Side-chain swaps in a nanobody against an Exiguobacterium tRNA-binding protein

A loop tryptophan, flanked by a glutamine and a methionine, was the most distinctive residue of the site examined on this tRNA-binding protein from Exiguobacterium. The binder was a nanobody (VHH). Nothing was measured in the laboratory: structures were computed, and each effect was judged from the predicted interface.

Target sequence: MKPVVFLDLFNALDLRVGTILSISDYADGMVQLELQFDGFTRRFSLAWESLRPDVHELLGKQAIAVLNIPGHIPEESGRLLEIGRAEQWMPILVVPEHPIPEGARVE

Starting binder: QLQLVESGGGLVQAGGSMRLSCAASGSIEYYVMGWHRQAPGKQRELVAAIFLDATIYDDSVKGRFTISRDNTKNTVYLQMNSLKVEDTAVYYCARIDSGGDSAKYYWGQGTQVTVSS

Structure prediction before any mutation:
Amino acid sequence: MKPVVFLDLFNALDLRVGTILSISDYADGMVQLELQFDGFTRRFSLAWESLRPDVHELLGKQAIAVLNIPGHIPEESGRLLEIGRAEQWMPILVVPEHPIPEGARVE
Amino acid sequence: QLQLVESGGGLVQAGGSMRLSCAASGSIEYYVMGWHRQAPGKQRELVAAIFLDATIYDDSVKGRFTISRDNTKNTVYLQMNSLKVEDTAVYYCARIDSGGDSAKYYWGQGTQVTVSS
């Protein structure tokens, strides 16, 4: 279990819901997703294998981003929340319980 | 650490059928599992992959091959029907999970499939 942190560390993160507009291969072992927020879009590179049979089913689905941290590659900023990487599983995205307006803040 | 062991390959006449098995030494349930093949002088190529309940196939095998799995036995299968001479290759099982900067592949040693005319 990780040690306790101050709440102000969590509150400094810009967490938002985005809608997946496009999915493309980027490089070996990487996929690039473009997400729509309120008034802007953002690209996120993910260490996924493009061979995931369900990758195209993600179009139009939502995910949660941390917008104000360094991206997976130097050209990007922000990352998508994932489940399974610590377990060495194929990661999946964290999604809102119900569809929600894009750009909605997560807290 | 993870070991993948393919079996079921061999010699078969064109039009015949064959079933490959891939026994994993660990869990397969939350990973992309796949079959790839490599013909002499060619690059290794995807044949089929499965993740949860979703599957994908290379166009050259679609309708002839079926990937499936048994999570309780940690085993992945490839049912190959209507085999053609061009299906001749070494077939490799793969497990794909997260890595650091990219997906990480675990490969078996391969099993030879030879389709004779």

Residues were numbered sequentially along each chain, without an antibody scheme. In the starting model, the binder's CDR1 loop lay against target W89 and M90, and CDR2 covered target R52, P53 and D54. CDR3 reached target E49 and the stretch from Q88 to P91. This design served as the first running best.

With G100D in place, the binder was predicted to match the running best. The CDR3 glycine had only grazed target A47, H72 and R85, and the aspartate grazed H72 alone. Its negative charge formed no salt bridge with target R85, and the swap was not kept.

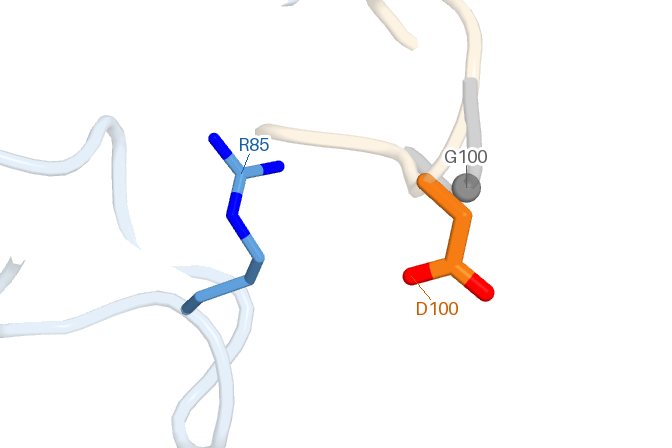
G100D is shown near target R85, with the old residue in gray, the new one in orange and the target residue in blue. These views use one predicted model apiece and draw its polar contacts as dashes; only those that persist from model to model count as bonds in the text.

Following V32T, the binder was expected to bind the target less tightly. The CDR1 valine had rested against target R52 and M90, whereas the threonine candidate could not be placed reliably. Threonine has nearly the same shape but trades a methyl for a hydroxyl, so the position probably favored a nonpolar surface. Valine stayed.

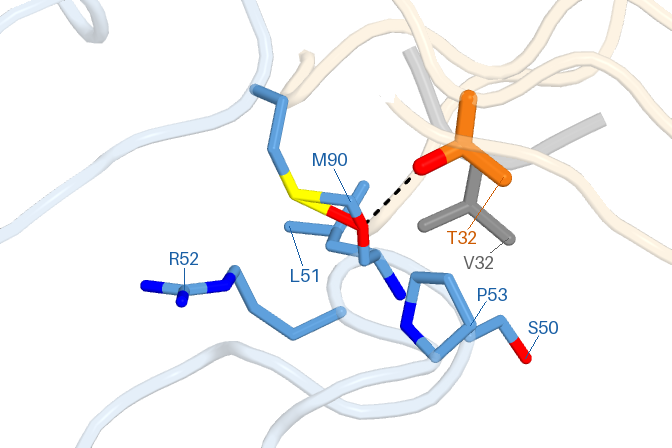
V32T is shown with target R52, P53 and M90.

It seemed that F51P/I56W, both in CDR2, left predicted affinity where it was. Binder F51 had spanned target R52, P53, D54, M90 and I92, of which proline retained D54 and M90. The tryptophan kept the isoleucine's contact with target P53 and added a hydrogen bond to its backbone. The binder shifted, losing packing from its L46 and A54 while gaining contacts through its L52 and S98. Gains may have offset losses, and neither swap was kept.

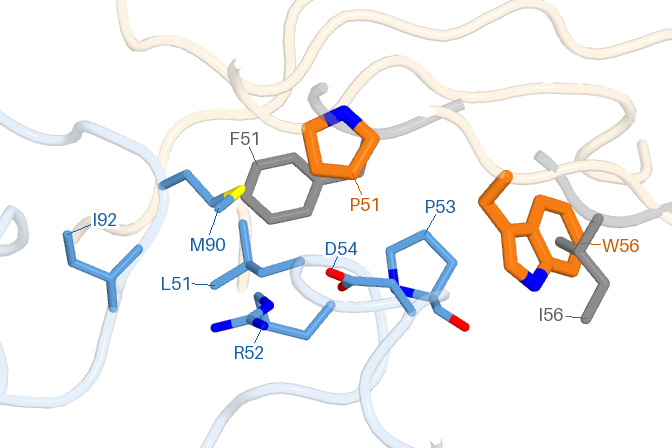
F51P/I56W is shown with target R52, P53, D54, M90 and I92.

Should Y30G/A54V be adopted, the prediction was that the target would be held far more weakly. Binder Y30 in CDR1 had packed against target W89 and shared a backbone hydrogen bond with target M90, while binder A54 in CDR2 sat against target P53 and D54. No dependable pose emerged. Losing the ring, enlarging the alanine or both could have been responsible, and the pair was dropped.

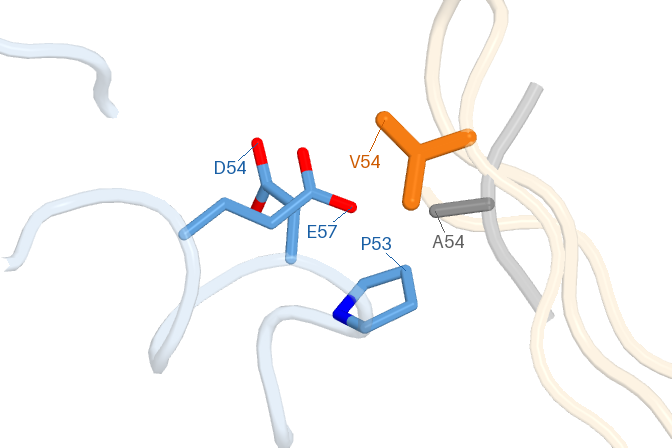
A54V is shown with target P53, D54 and E57.

With Y30L/A54V, the modelled association with the target seemed to deteriorate sharply. This candidate also lacked a reliable pose and was set aside. Leucine preserved hydrophobic bulk at the position facing target W89, but that was apparently insufficient alongside the valine.

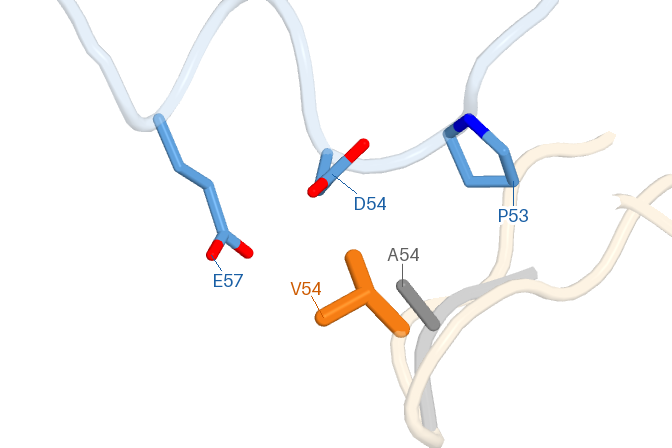
Target P53, D54 and E57 are drawn around the A54V swap.

With E29L/Y30L in place, the binder was predicted to underperform the running best. Binder E29 in CDR1 had made no consistent target contact, so removal of the neighboring tyrosine from target W89 was the likelier cause. The swaps were not separated, however, and the new pose was uncertain. Neither was retained.

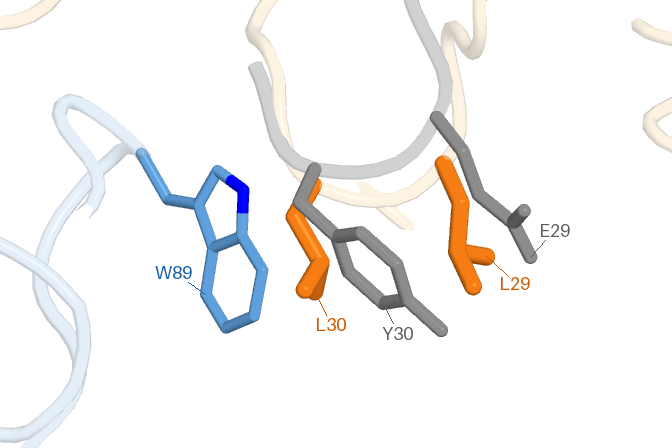
E29L/Y30L is shown beside target W89.

Following T55I, the binder was expected to bind about as tightly as the running best. Both threonine and isoleucine merely brushed target P53 from CDR2, so the added hydrophobic surface probably had little to cover. Binder framework residue L46 lost its contact with target L51 at no evident cost. The swap was not carried forward.

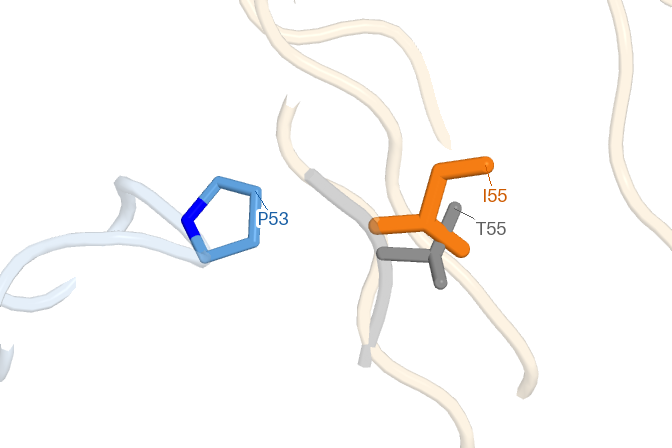
T55I is shown beside target P53.

It appeared that A54V/I56K left computed affinity about unchanged. The valine kept the alanine's contacts with target P53 and D54 and also reached target E57 in a helix, while lysine lay against target P53 as isoleucine had. Valine could therefore be accommodated in this combination, but its extra contact came with no net gain, and the running best stood.

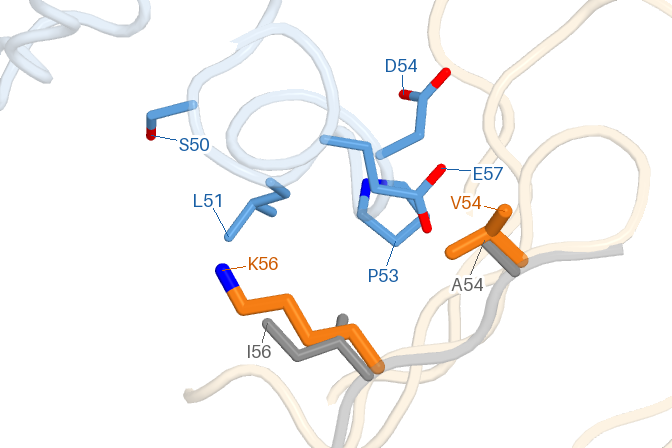
A54V/I56K is shown with target S50, L51, P53, D54 and E57.

Were A54V/G100L adopted, the target was predicted to be held much more weakly. Both swaps enlarged small residues, one against target P53 and D54 and the other near target A47, H72 and R85. Crowding or lost CDR3 flexibility was plausible, but there was no trustworthy pose in which to check either idea. The candidate was discarded.

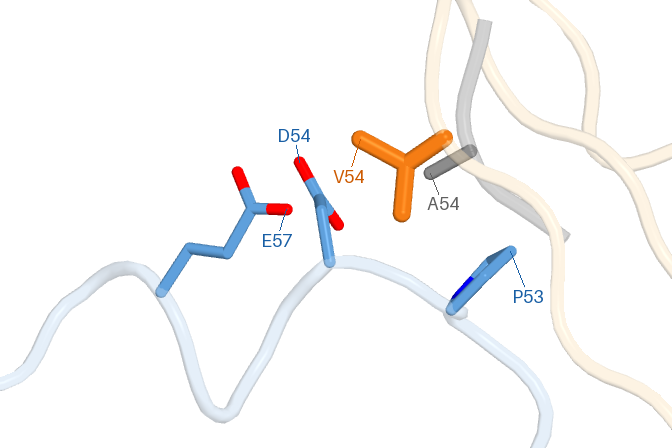
The A54V swap is drawn beside target P53, D54 and E57.

With F51M, the predicted association seemed to deteriorate greatly. The binder's phenylalanine had bridged the target loops bearing P53 and M90, and with methionine no convincing complex was obtained. Hydrophobicity alone apparently did not suffice. Rigidity may have mattered, since proline had been tolerated here, albeit with I56W and a shifted pose. Phenylalanine remained.

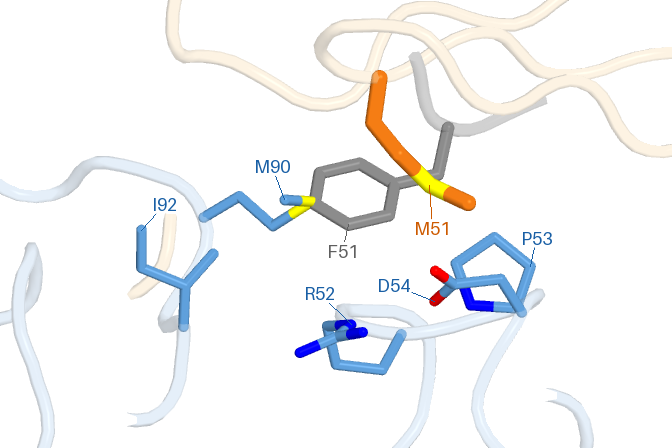
F51M is shown among target R52, P53, D54, M90 and I92.

With Y30N/A54V in place, the binder was predicted to fall far short of the running best. The candidate could not be positioned with confidence and was dropped. A small polar amide would be a poor substitute for a ring against target W89, although the accompanying valine again prevented a clean attribution.

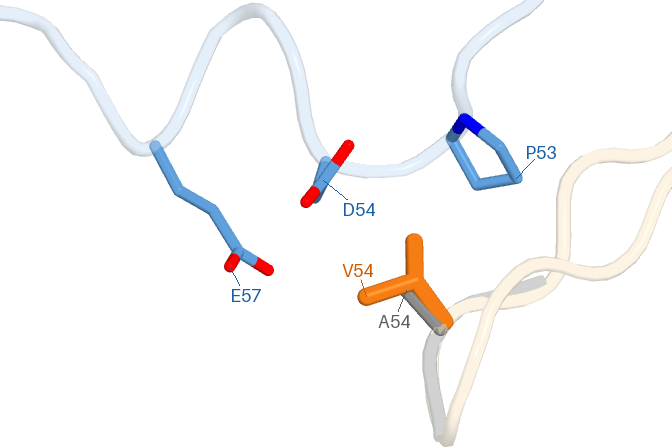
A54V is shown with target P53, D54 and E57, with the candidate laid onto the earlier design's pose.

Following I56K, the binder was expected to bind the target more tightly, and it became the running best. Lysine, whose long hydrocarbon stem suits a proline ring, packed against target P53 as isoleucine had, while binder S98 lost its hydrogen bond to the backbone of target W89. These contacts did not explain the gain. Because A54V/I56K had only matched the starting design, the valine appeared to have cancelled the lysine's benefit.

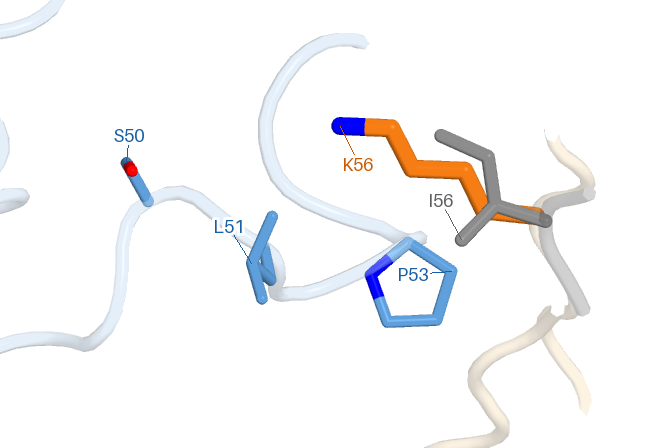
I56K is shown with target S50, L51 and P53.

It seemed that D97Y/G99D, both in CDR3, left predicted affinity higher. Binder D97 had only skimmed target Q88 and M90 in the running best, whereas tyrosine packed against target Q88, W89 and M90. The new D99 lightly touched target R85. Hydrogen bonds appeared from binder Y31 and S98 to the backbones of target Q88 and A47, respectively, and from the binder's G100 backbone to target H72, while binder I96 left target E49. The broad aromatic face plausibly helped, but neither swap was tested alone. Both were carried forward with I56K.

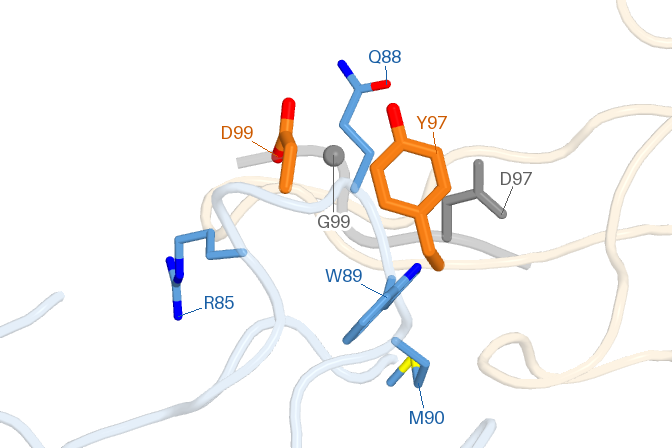
D97Y/G99D is shown with target R85, Q88, W89 and M90.

Should L52F/T55G be adopted, the prediction was that the target would be held more tightly. In CDR2, leucine had made no steady contact, and phenylalanine just reached target I92. Glycine brushed target P53 as threonine had. Farther away, the backbone of binder A103 gained a hydrogen bond to target E49. Such light local contacts suggested an indirect effect, perhaps on loop shape. Both swaps joined the running best.

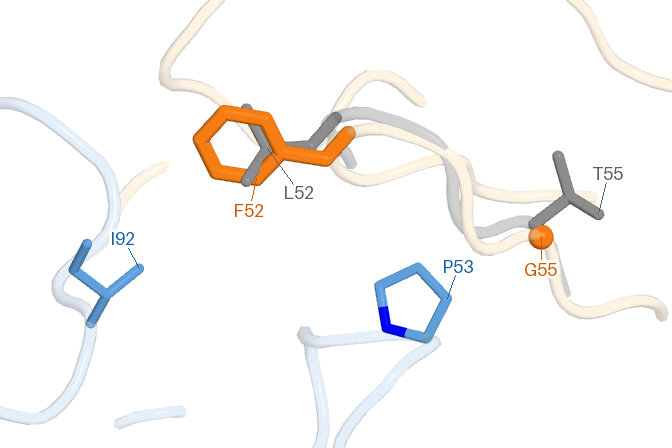
L52F/T55G is shown with target P53 and I92.

With A49E, the modelled association seemed to hold. The CDR2 alanine had grazed target P53, and the glutamate grazed target L51 as well without finding a charged partner. Binder S98 gained packing against target W48, but the hydrogen bonds from binder K56 to the target S50 backbone and from binder A103 to target E49, both present in the running best, were lost. The swap was not kept.

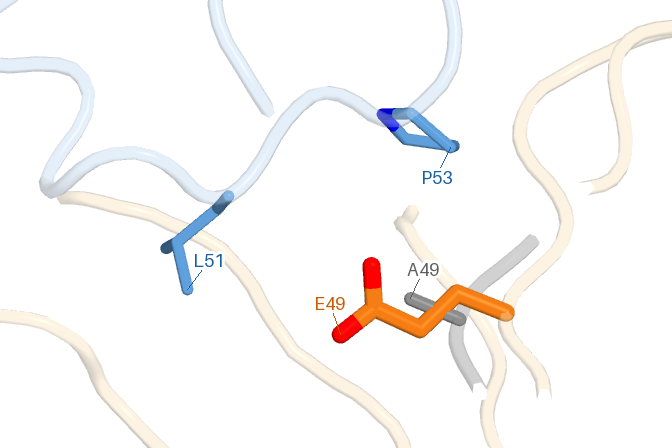
The binder's A49E swap is shown with target L51 and P53.

With S98G/S102T in place, the binder was predicted to underperform the running best. In CDR3, S98 had bonded to the backbone of target A47 and packed against target M90 and P91, whereas glycine made only glancing contacts. Binder position 102 remained marginal, and binder D101 gained a hydrogen bond to target H72. Loss of the S98 side chain was the more plausible cause, and both serines stayed.

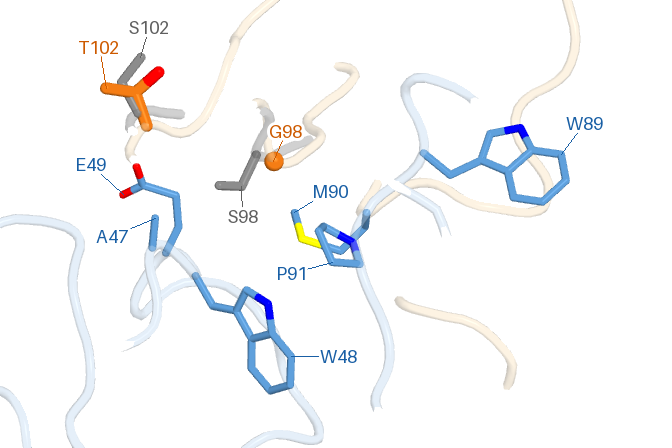
S98G/S102T is shown with target A47, E49, W89, M90 and P91.

Following Y30G/D99L, the binder was expected to bind far less tightly. Glycine preserved the backbone hydrogen bond with target M90 but lost the packing against target W89, and leucine gave up the aspartate's faint contact with target R85. Binder Y31 and A103 also lost their hydrogen bonds to the target. The pair was rejected, and it again implicated the tyrosine ring without isolating it.

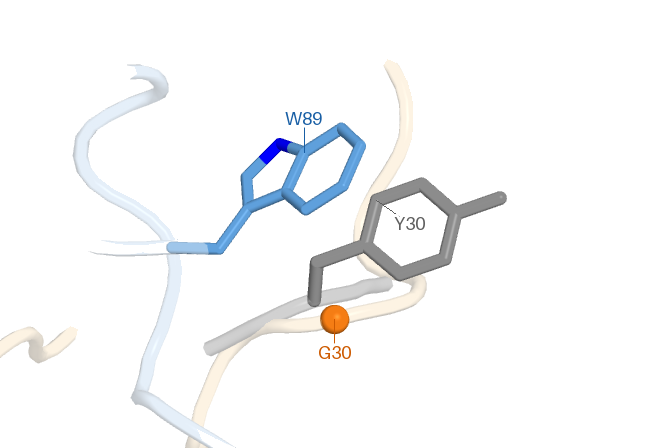
Y30G is shown beside target W89.

It appeared that I96M/G100P left computed affinity where it was. In CDR3, methionine met target L51 as isoleucine had, and proline packed against target R85, which glycine had only grazed. Binder S98 gained contacts with target W48 and E49, while binder K56 and A103 lost their hydrogen bonds. The changes may have balanced out, and the running best was unchanged.

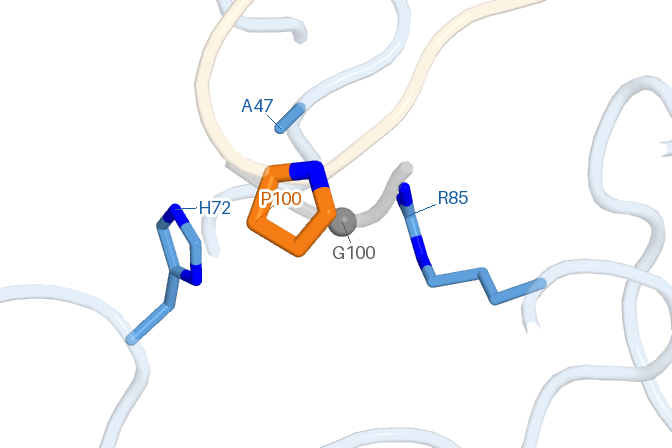
G100P is shown with target A47, H72 and R85.

Were Y30L/Y97S adopted, the target was predicted to be held more weakly. Leucine retained the contact with target W89 and the backbone bond with target M90. Serine touched target W89 and bonded to the target Q88 backbone, but no longer packed against Q88 or M90. Binder Y31 lost its bond to target Q88 and binder S98 its packing on target M90, while binder G100 and Y105 gained contacts. The smaller side chains probably covered this loop less fully than the rings, and neither was kept.

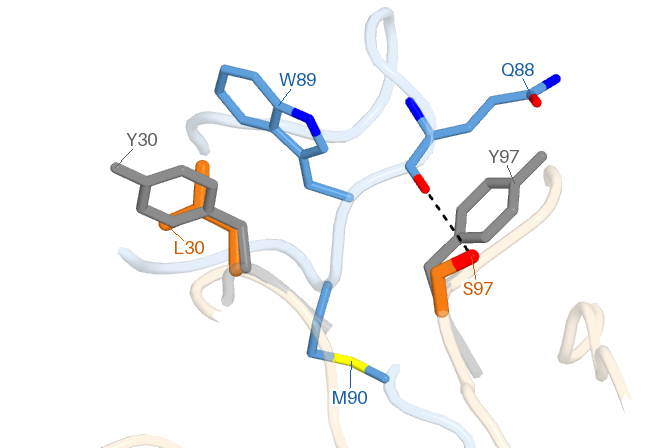
Y30L/Y97S is shown with target Q88, W89 and M90.

The best design overall carried L52F/T55G/I56K/D97Y/G99D. It ranked far above the starting binder in the predictions, and its interface was modelled with confidence.

Final binder: QLQLVESGGGLVQAGGSMRLSCAASGSIEYYVMGWHRQAPGKQRELVAAIFFDAGKYDDSVKGRFTISRDNTKNTVYLQMNSLKVEDTAVYYCARIYSDGDSAKYYWGQGTQVTVSS

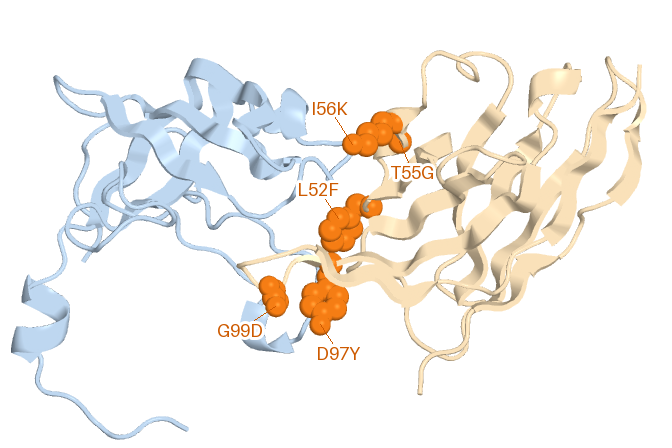
The whole final complex is shown with the target in pale blue, the binder in pale orange and the side chains that differ from the start as orange spheres.

The predictions favored a binder that covered target Q88, W89 and M90 with aromatic side chains, supplied by tyrosines at binder positions 30, 31 and 97 and supported by hydrogen bonds to the target backbone. Between target M90 and the target's R52 and P53, they favored nonpolar valine at binder position 32 and phenylalanine at 51. Beside target P53, they preferred a small alanine at binder position 54 and lysine at 56, with binder F52 and G55 beneficial as a pair. In the binder's CDR3, hydrophobic I96 met target L51, S98 bonded to the target A47 backbone, and the A103 backbone bonded to target E49. Binder D99 was favored together with Y97.

The predictions disfavored polar threonine at binder position 32, flexible methionine at 51 and valine at 54, along with every combination that removed binder Y30, Y97 or S98. Added charge or hydrophobic bulk at lightly touching positions, as in A49E, G100D and T55I, brought no predicted gain.